The target is thioredoxin from Companilactobacillus.

Target sequence: MNNMKTFEDYGVKDWHEVTKEGKHIMFWHADWCPDCKFIEPKLPELEQEYSDFNWISFNRDDNMEIAQELGIMGIPSFIIIENGKEIGRLVNKDRKTKEEVETFINSVVNK

Starting minibinder sequence: PSLEERERRLAKFKLAKDDFLSFFENYPKIKDPELRRRQNEFVRRLEKAKNAEEFIRILREMLRWAEEKMGKSKNKADKLLIKYLRFILNELLQ

Predicted complex (target, then binder):
């Protein structure tokens, strides 16, 4: 993972504390996940393109309770939170290209 | 159960099975040859499972085995295996 801030970097236990205000994108992954390694090199470009979002890395092996709360089965996955409320998700096992992530984010923000 | 609920449960099973197989393909190998042989046996059975009920039954068996053999282990990989098996099982039982 490049320079994306991790959930653990915030020093809190409750993810709602981090996401209660503003726009956020959660990136869910695990170290053993090859499809995660496929999209990871593209994340700096996506972060720059969507820099009005605060991007947060969630390692699922380290955050299984939150993953269960949010229903994160299948990685890599993306969830968009605005002012504490989930407004979109791309959650499945499929490998994702940069273009597919762009399409997802654009579909959510242009509603 | 409704059609929507049956479709959701089937989709969950397929996602969980794919997640499981990807995990075990990439998970660090157990050093003890006998434990590794037993793990591979469970994985082959889970790979062949045709439905959620069969998959859950084998998962419970595998978790029980892992807890018995590795439950007191200080090894990171052993701890992750047990944690992962619990995670997948809990997702399927919801």
């Amino acid at each position: 993972m490049n320079n994306m801030k991790t959930f653990e970097d915030y020093g809190v236990k409750d993810w709602h504390e981090v996401t209660k205000e503003g726009k956020h994108i959660m990136f869910w992954h695990a170290d053993w996940c090859p499809d995660c390694k496929f999209i990871e090199p593209k994340l700096p470009e996506l972060e720059q393109e969507y820099s009005d979002f605060n991007w947060i890395s969630f390692n699922r092996d380290d955050n299984m309770e939150i993953a269960q709360e949010l229903g994160i089965m299948g990685i890599p996955s993306f969830i968009i939170i605005e002012n504490g409320k989930e407004i979109g998700r791309l959650v499945n096992k499929d490998r994702k290209t940069k273009e597919e992530v762009e399409t997802f984010i654009n579909s959510v923000v242009n509603k | 159960p409704s059609l929507e609920e049956r479709e959701r449960r089937l989709a969950k099973f397929k996602l969980a099975k794919d997640d499981f197989l990807s995990f075990f393909e990439n998970y660090p190998k157990i050093k003890d040859p006998e434990l590794r042989r037993r793990q591979n046996e469970f994985v082959r059975r889970l790979e062949k499972a045709k439905n959620a009920e069969e998959f859950i039954r084998i998962l419970r068996e595998m978790l029980r085995w892992a807890e018995e053999k590795m439950g007191k282990s200080k090894n990171k990989a052993d701890k992750l295996l047990i944690k992962y098996l619990r995670f997948i099982l809990n997702e399927l039982l919801q």

Nothing here is measured in a lab: the structures and the outcomes are all a model's predictions.

## Mutant N26T

What happens when the binder's Asn26, in helix 1, becomes threonine?

Result: By the model, this mutant is less likely to bind, so the starting design remains the parent sequence. Asn26 rests against the target's Trp32 and Pro34. Threonine keeps the Pro34 contact but trades packing against Trp32 for a hydrogen bond to its backbone, apparently a poor exchange.

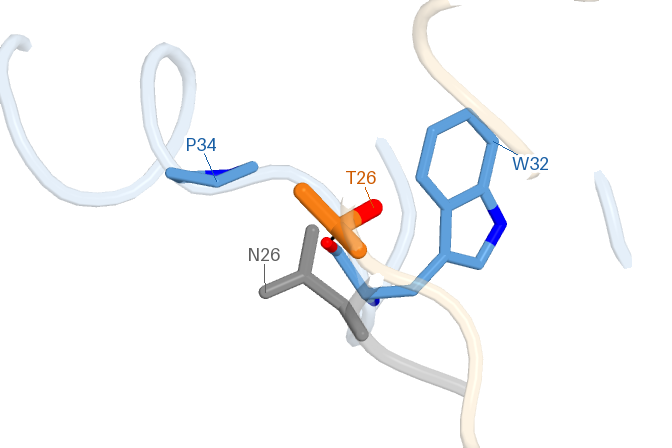
N26T, with the old side chain in gray, the new one in orange, and target residues Trp32 and Pro34 in blue. Only one of the repeated predictions is pictured each time, with dashes for its possible hydrogen bonds; only those that persist from model to model count as bonds in the text.

## Mutant F87E

Can glutamate stand in for Phe87 in the binder's helix 4?

Result: Predicted binding becomes far less likely, and Phe87 stays. Its ring lies among the target's Arg60, Met64, Ala67, Gln68 and Met73, whereas the model cannot place the glutamate mutant reliably. A charge is probably costly to bury between two methionines and an alanine.

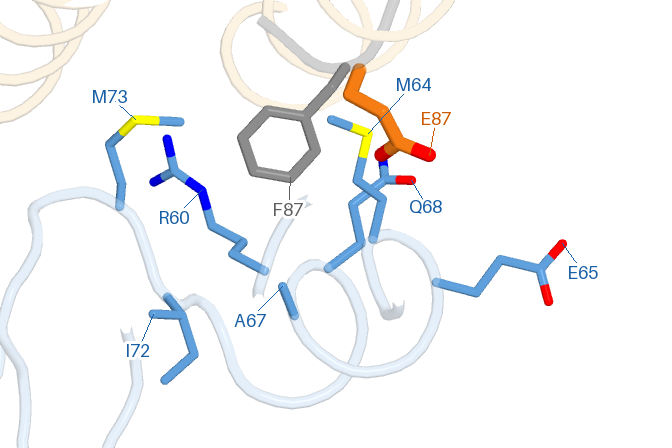
F87E laid onto the parent's pose, among target residues including Arg60, Met64, Ala67, Gln68 and Met73.

## Mutant N90Q

Does lengthening the binder's Asn90, in helix 4, to glutamine make a difference?

Result: The model finds binding about as likely as before, and the substitution is not kept. Asn90 only grazes the target's Gln68. The longer amide settles against that residue, but the added contact seems to count for little.

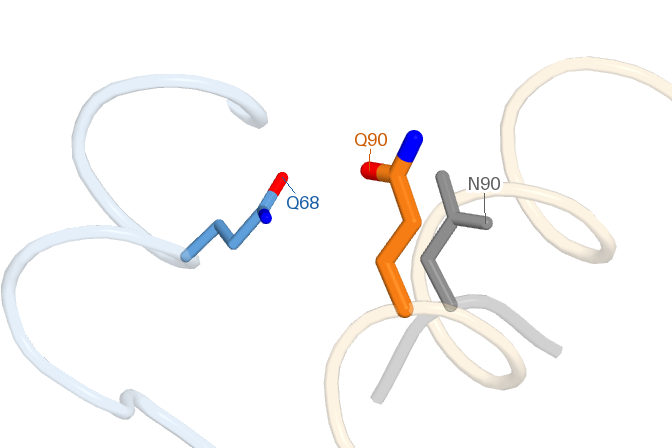
N90Q beside the target's Gln68.

## Mutant N26V

How does nonpolar valine fare in place of the binder's Asn26?

Result: It leaves the design less likely to bind in the model, so Asn26 is retained. Valine touches the target's Trp32 but loses Pro34. Like threonine, it branches at the beta carbon, a shape that helices tend to disfavor, and this may explain both results.

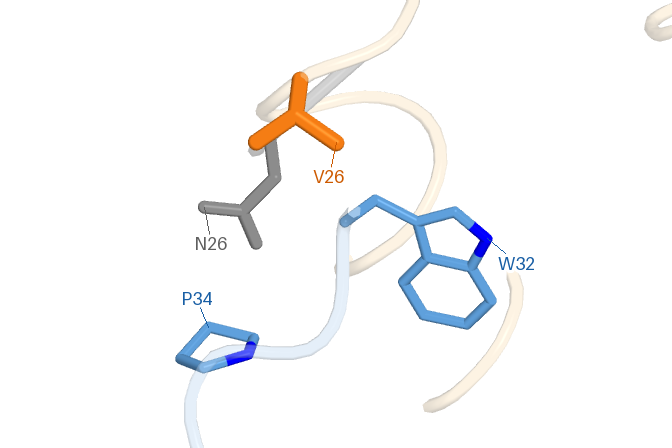
N26V with the target's Trp32 and Pro34.

## Mutant F87A

What if the binder's Phe87 becomes alanine, which is small and uncharged?

Result: This mutant is far less likely to bind, according to the model, and is dropped. Alanine only brushes the target's Met64 and Gln68 and no longer reaches Arg60, Ala67 or Met73. Since both alanine and glutamate do badly, charge cannot be the whole story, and the site probably needs a large hydrophobic group to fill it.

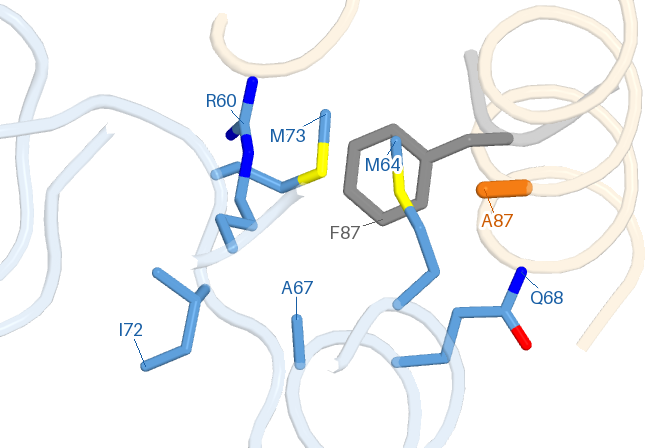
F87A amid the target's Arg60, Met64, Ala67, Gln68, Ile72 and Met73.

## Mutant S22Y

What follows from replacing Ser22, in the binder's helix 1, with tyrosine?

Result: The model rates this mutant far more likely to bind, and it becomes the parent sequence. Serine scarcely reaches the target's Trp32. Tyrosine lies against Trp32 and Cys33 and hydrogen bonds to both the backbone and the side chain of Asp35. A ring for packing with a hydroxyl at its tip plausibly suits this partly polar surface, even though the binder's Ile88 eases away from the target's Met73.

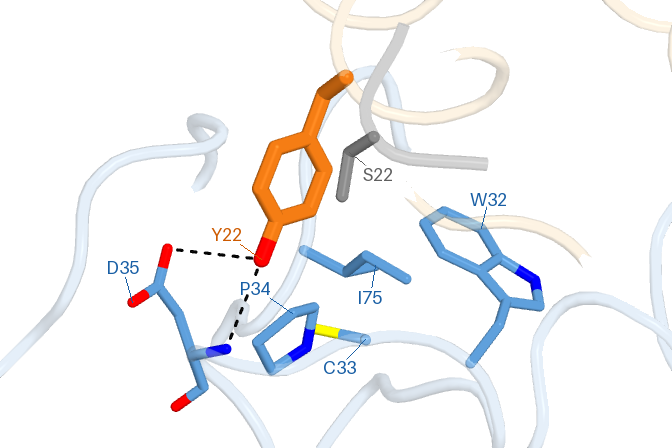
S22Y with the target's Trp32, Cys33, Pro34, Asp35 and Ile75.

## Mutant I88Q

Does it matter if Ile88, in the binder's helix 4, becomes polar glutamine?

Result: The predicted chance of binding hardly moves, and Ile88 stays. Both side chains make only glancing contact with the target's Met73, which suggests that this position now contributes little to the interface.

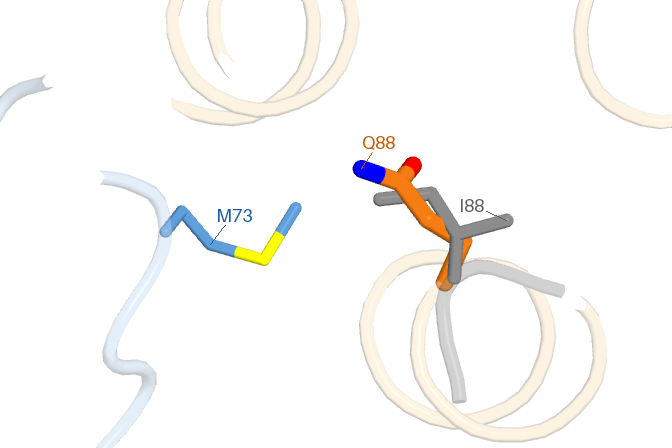
I88Q near the target's Met73.

## Mutant E91L

Further along helix 4, what does leucine do in place of the binder's Glu91?

Result: Binding is more likely, by the model, and E91L joins the parent sequence. Either residue contacts the target's Gln68 and Met73, but leucine is presumably a better neighbor for methionine than a charged group is. Elsewhere, the binder's Tyr22 gains contact with the target's Lys93, and the binder's Gln94 forms a hydrogen bond to Gln68.

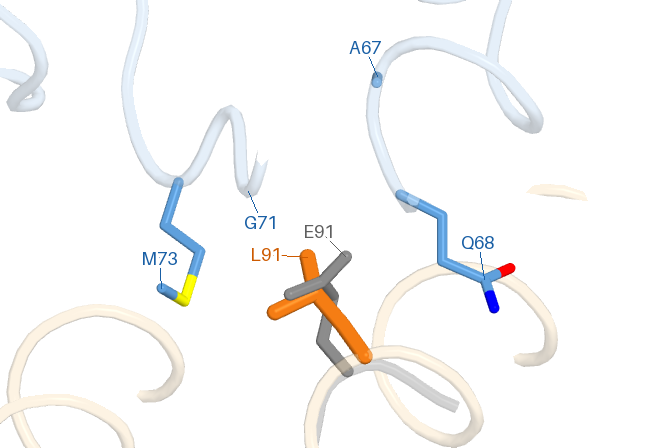
E91L with the target's Ala67, Gln68, Gly71 and Met73.

## Mutant L15A/L91V

Suppose two binder leucines shrink together, Leu15 in helix 1 to alanine and Leu91 to valine. What then?

Result: The model sees about the same likelihood of binding, and the pair is not adopted. Ala15 nearly loses touch with the target's Met73, while Val91 still meets Gln68 and Met73. The binder's Phe87 and Ile88 gain contact with Met73 and its Asn90 hydrogen bonds to Gln68, so gains may offset losses.

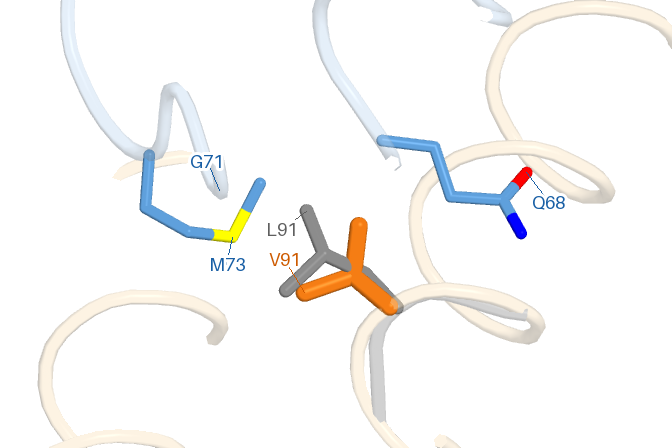
L91V with the target's Gln68, Gly71 and Met73.

## Mutant D18E

What comes of extending Asp18, in the binder's helix 1, to glutamate?

Result: The mutant is predicted to be about as likely to bind as the parent sequence, which keeps Asp18. Both acids lie against the target's Lys93. With the same charge and the same partner, the extra length appears unimportant.

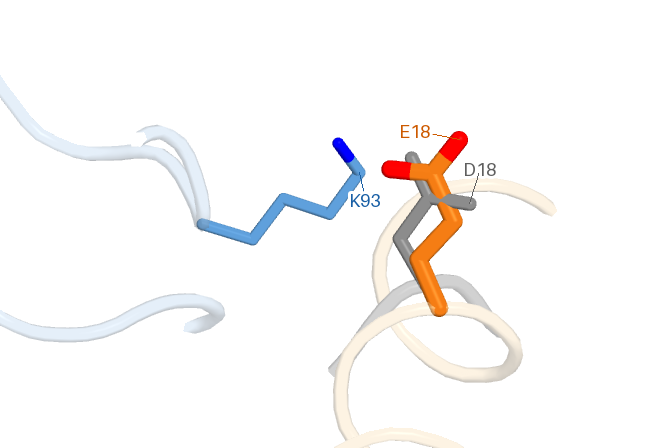
D18E next to the target's Lys93.

## Mutant D19I/Y84D

How does the binder respond when Asp19 in helix 1 becomes isoleucine and Tyr84 in helix 4 becomes aspartate?

Result: In the model it is far less likely to bind, and neither substitution is kept. Ile19 still touches the target's Met73 but lacks aspartate's salt bridge to Arg60 and hydrogen bond to the Gly74 backbone. Asp84 keeps tyrosine's contact with the target's Met64 and forms its own salt bridge to Arg60, but sits near the like charge of the target's Asp61.

The binder's Asp18, Tyr22 and Phe87 also lose contacts, while its Phe23 gains one with Arg60. This mutant alone cannot show how the cost divides between the two substitutions.

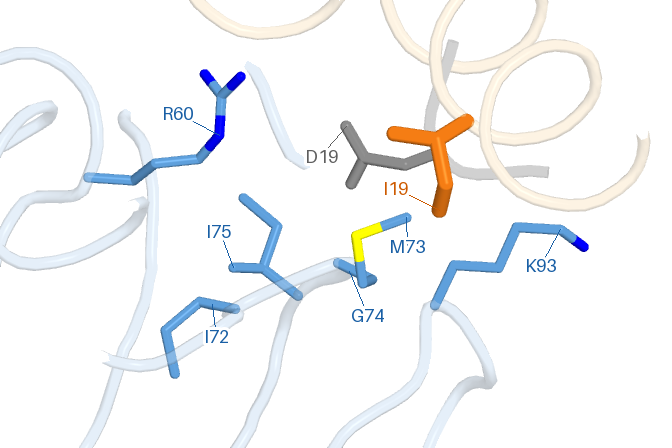
D19I among target residues including Arg60, Met73 and Gly74.

## Mutant L15A/Y27G

What if L15A is paired with glycine in place of Tyr27, in a loop of the binder?

Result: Together they make binding more likely, by the model, and both enter the parent sequence. Here Ala15 maintains leucine's contact with the target's Met73, while Gly27 gives up most of tyrosine's contact with the target's Trp32. These contacts do not explain the gain, and since neither substitution is tested alone, the credit belongs to the pair.

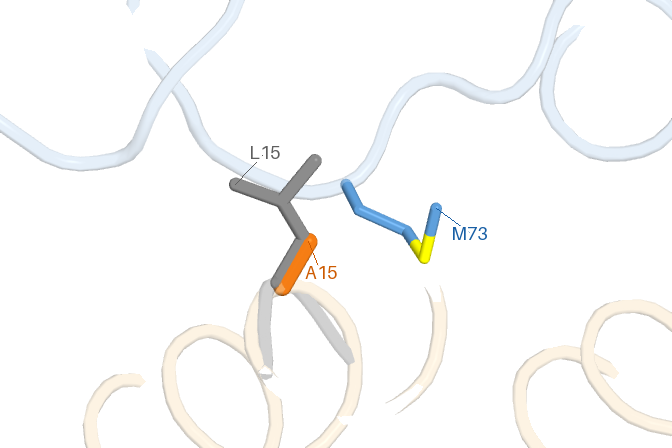
L15A beside the target's Met73.

## Mutant K83Y

What is the effect of tyrosine in place of Lys83, in the binder's helix 4?

Result: Modelled binding is about equally likely, so Lys83 remains. Lysine hydrogen bonds to the backbone of the target's Asp61 and leans on Met64. Tyrosine keeps only the Met64 contact, suggesting that the hydrogen bond is dispensable.

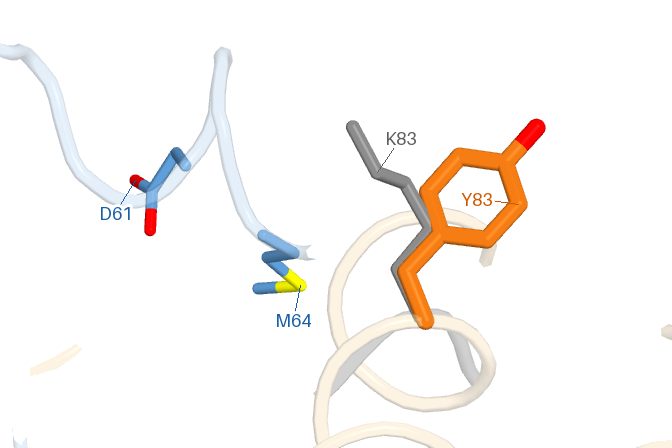
K83Y with the target's Asp61 and Met64.

## Mutant F23Y/N26H

In the binder's helix 1, what happens if Phe23 becomes tyrosine and Asn26 becomes histidine?

Result: The likelihood of binding is essentially unchanged in the model, and the parent sequence stands. Tyr23 meets the target's Trp32 as phenylalanine does, and His26 meets Trp32 and Pro34 as asparagine does. The preserved packing fits the level outcome.

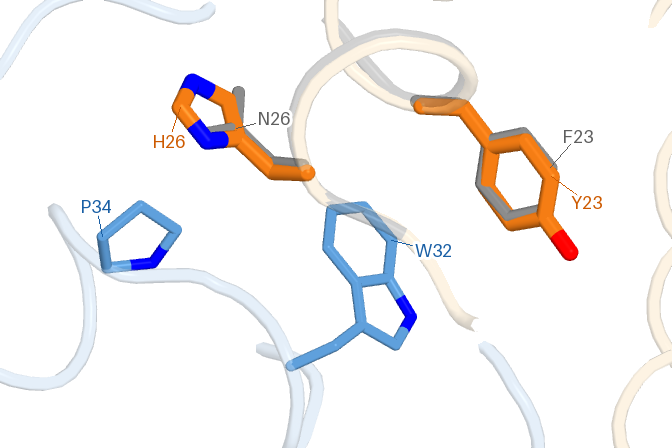
F23Y/N26H with the target's Trp32 and Pro34.

## Mutant Y22G/N90D

Where does the binder stand with glycine for Tyr22 and aspartate for Asn90?

Result: The model judges it less likely to bind, and both substitutions are set aside. Tyr22 by now contacts the target's Trp32, Cys33, Pro34 and Lys93 and hydrogen bonds to Asp35, whereas glycine retains just a faint touch on Trp32. Asp90 rests on the target's Gln68 as asparagine does, but the binder's Gln94 loses a hydrogen bond there. Given the S22Y result, losing the ring is the likelier cause, though N90D may contribute.

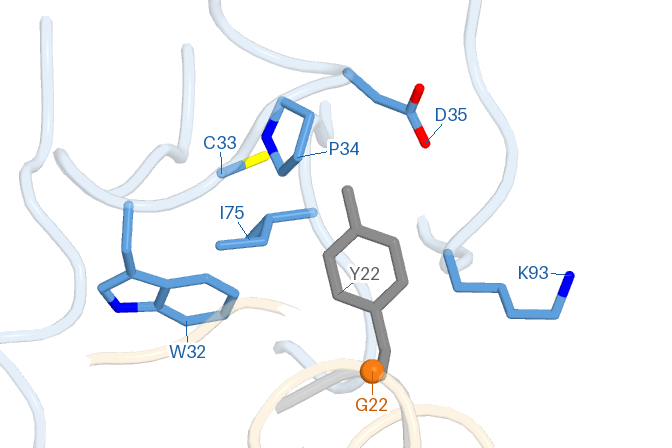
Y22G with the target's Trp32, Cys33, Pro34, Asp35, Ile75 and Lys93.

## Mutant N26F

How does phenylalanine compare with the binder's Asn26?

Result: By the model, the two are about equally likely to support binding, and Asn26 stays. The ring preserves packing against both Trp32 and Pro34 of the target, as histidine does. Threonine and valine each lose part of that packing, so shape may matter more here than polarity, although those two are tested on an earlier parent sequence.

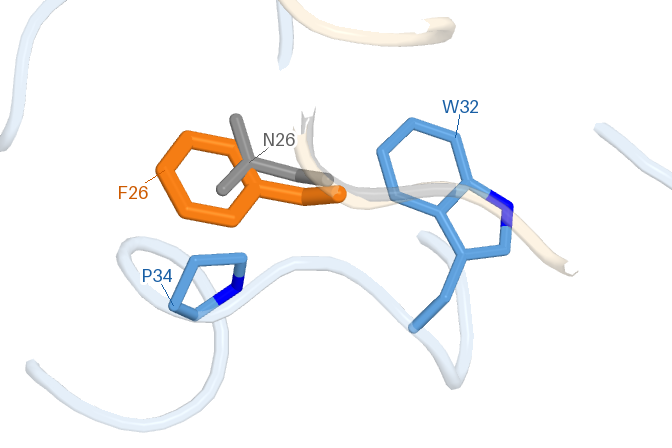
N26F beside the target's Trp32 and Pro34.

## Mutant D19V

What does valine do in place of the binder's Asp19, with no other change?

Result: Binding becomes far less likely, the model predicts, and Asp19 is retained. Valine still touches the target's Met73, but the salt bridge to Arg60 and the hydrogen bond to the Gly74 backbone are gone. The binder's Tyr22 and Gln94 lose contacts too, and new ones from its Tyr84 to the target's Trp32 and Arg60 do not compensate. The aspartate's polar bonds thus seem central, and their loss could also account for D19I/Y84D.

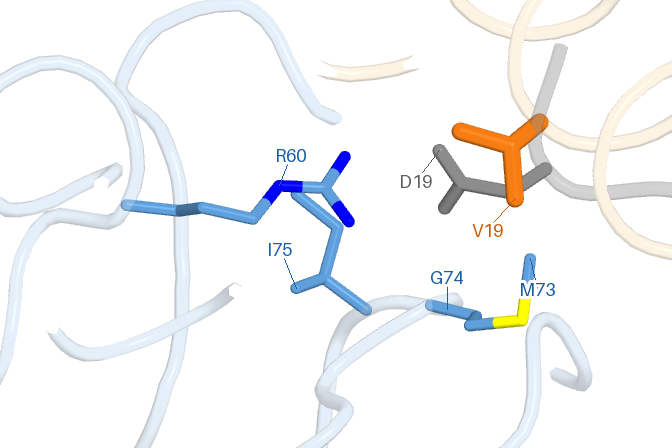
D19V with the target's Arg60, Met73, Gly74 and Ile75.

## Mutant K83R

Does arginine behave differently from the binder's Lys83?

Result: This mutant is neither clearly more nor clearly less likely to bind in the model, and it is not carried forward. Arginine repeats lysine's hydrogen bond to the target's Asp61 backbone and its contact with Met64. The binder's Tyr22 slips off the target's Lys93 at no evident cost.

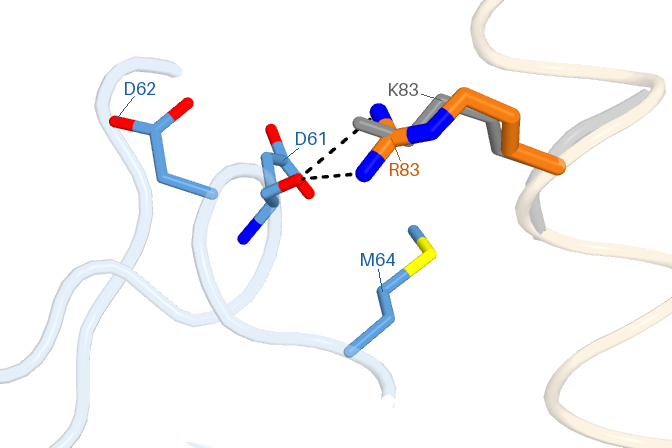
K83R with the target's Asp61, Asp62 and Met64.

## What the predictions favor

The best design overall is L15A/S22Y/Y27G/E91L, which by the model is far more likely to bind than the starting design and has a confidently predicted interface.

Final sequence: PSLEERERRLAKFKAAKDDFLYFFENGPKIKDPELRRRQNEFVRRLEKAKNAEEFIRILREMLRWAEEKMGKSKNKADKLLIKYLRFILNLLLQ

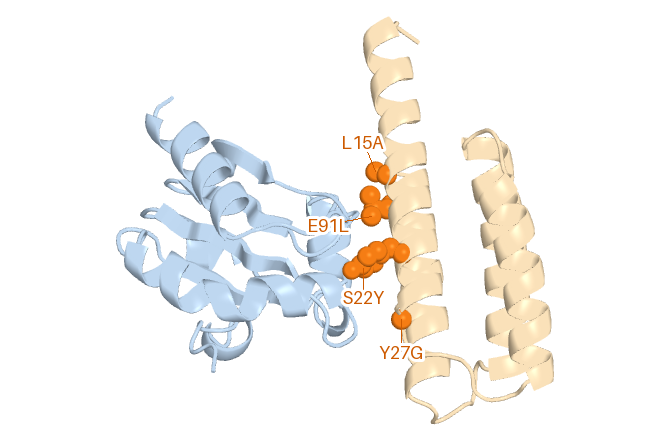
The whole final complex, with the target in pale blue, the binder in pale orange, and the side chains that differ from the start as orange spheres.

The predictions favor a binder with three anchors. Aspartate at position 19 pairs with the target's Arg60 and hydrogen bonds to the Gly74 backbone. Tyrosine at 22 covers the target's Trp32 to Pro34 and hydrogen bonds to Asp35. Phenylalanine at 87 supplies a large hydrophobic ring among the target's Arg60, Met64, Ala67 and Gln68.

Around these anchors, the model prefers leucine to glutamate at binder position 91, beside the target's Met73, and favors Ala15 and Gly27 as a pair. It is largely indifferent to the single substitutions tried at binder positions 18, 83, 88 and 90. The predictions argue against a nonpolar residue at 19, a very small one at 22, a small or acidic one at 87, and a beta-branched one at 26, where side chains that lie against both Trp32 and Pro34 of the target fare best.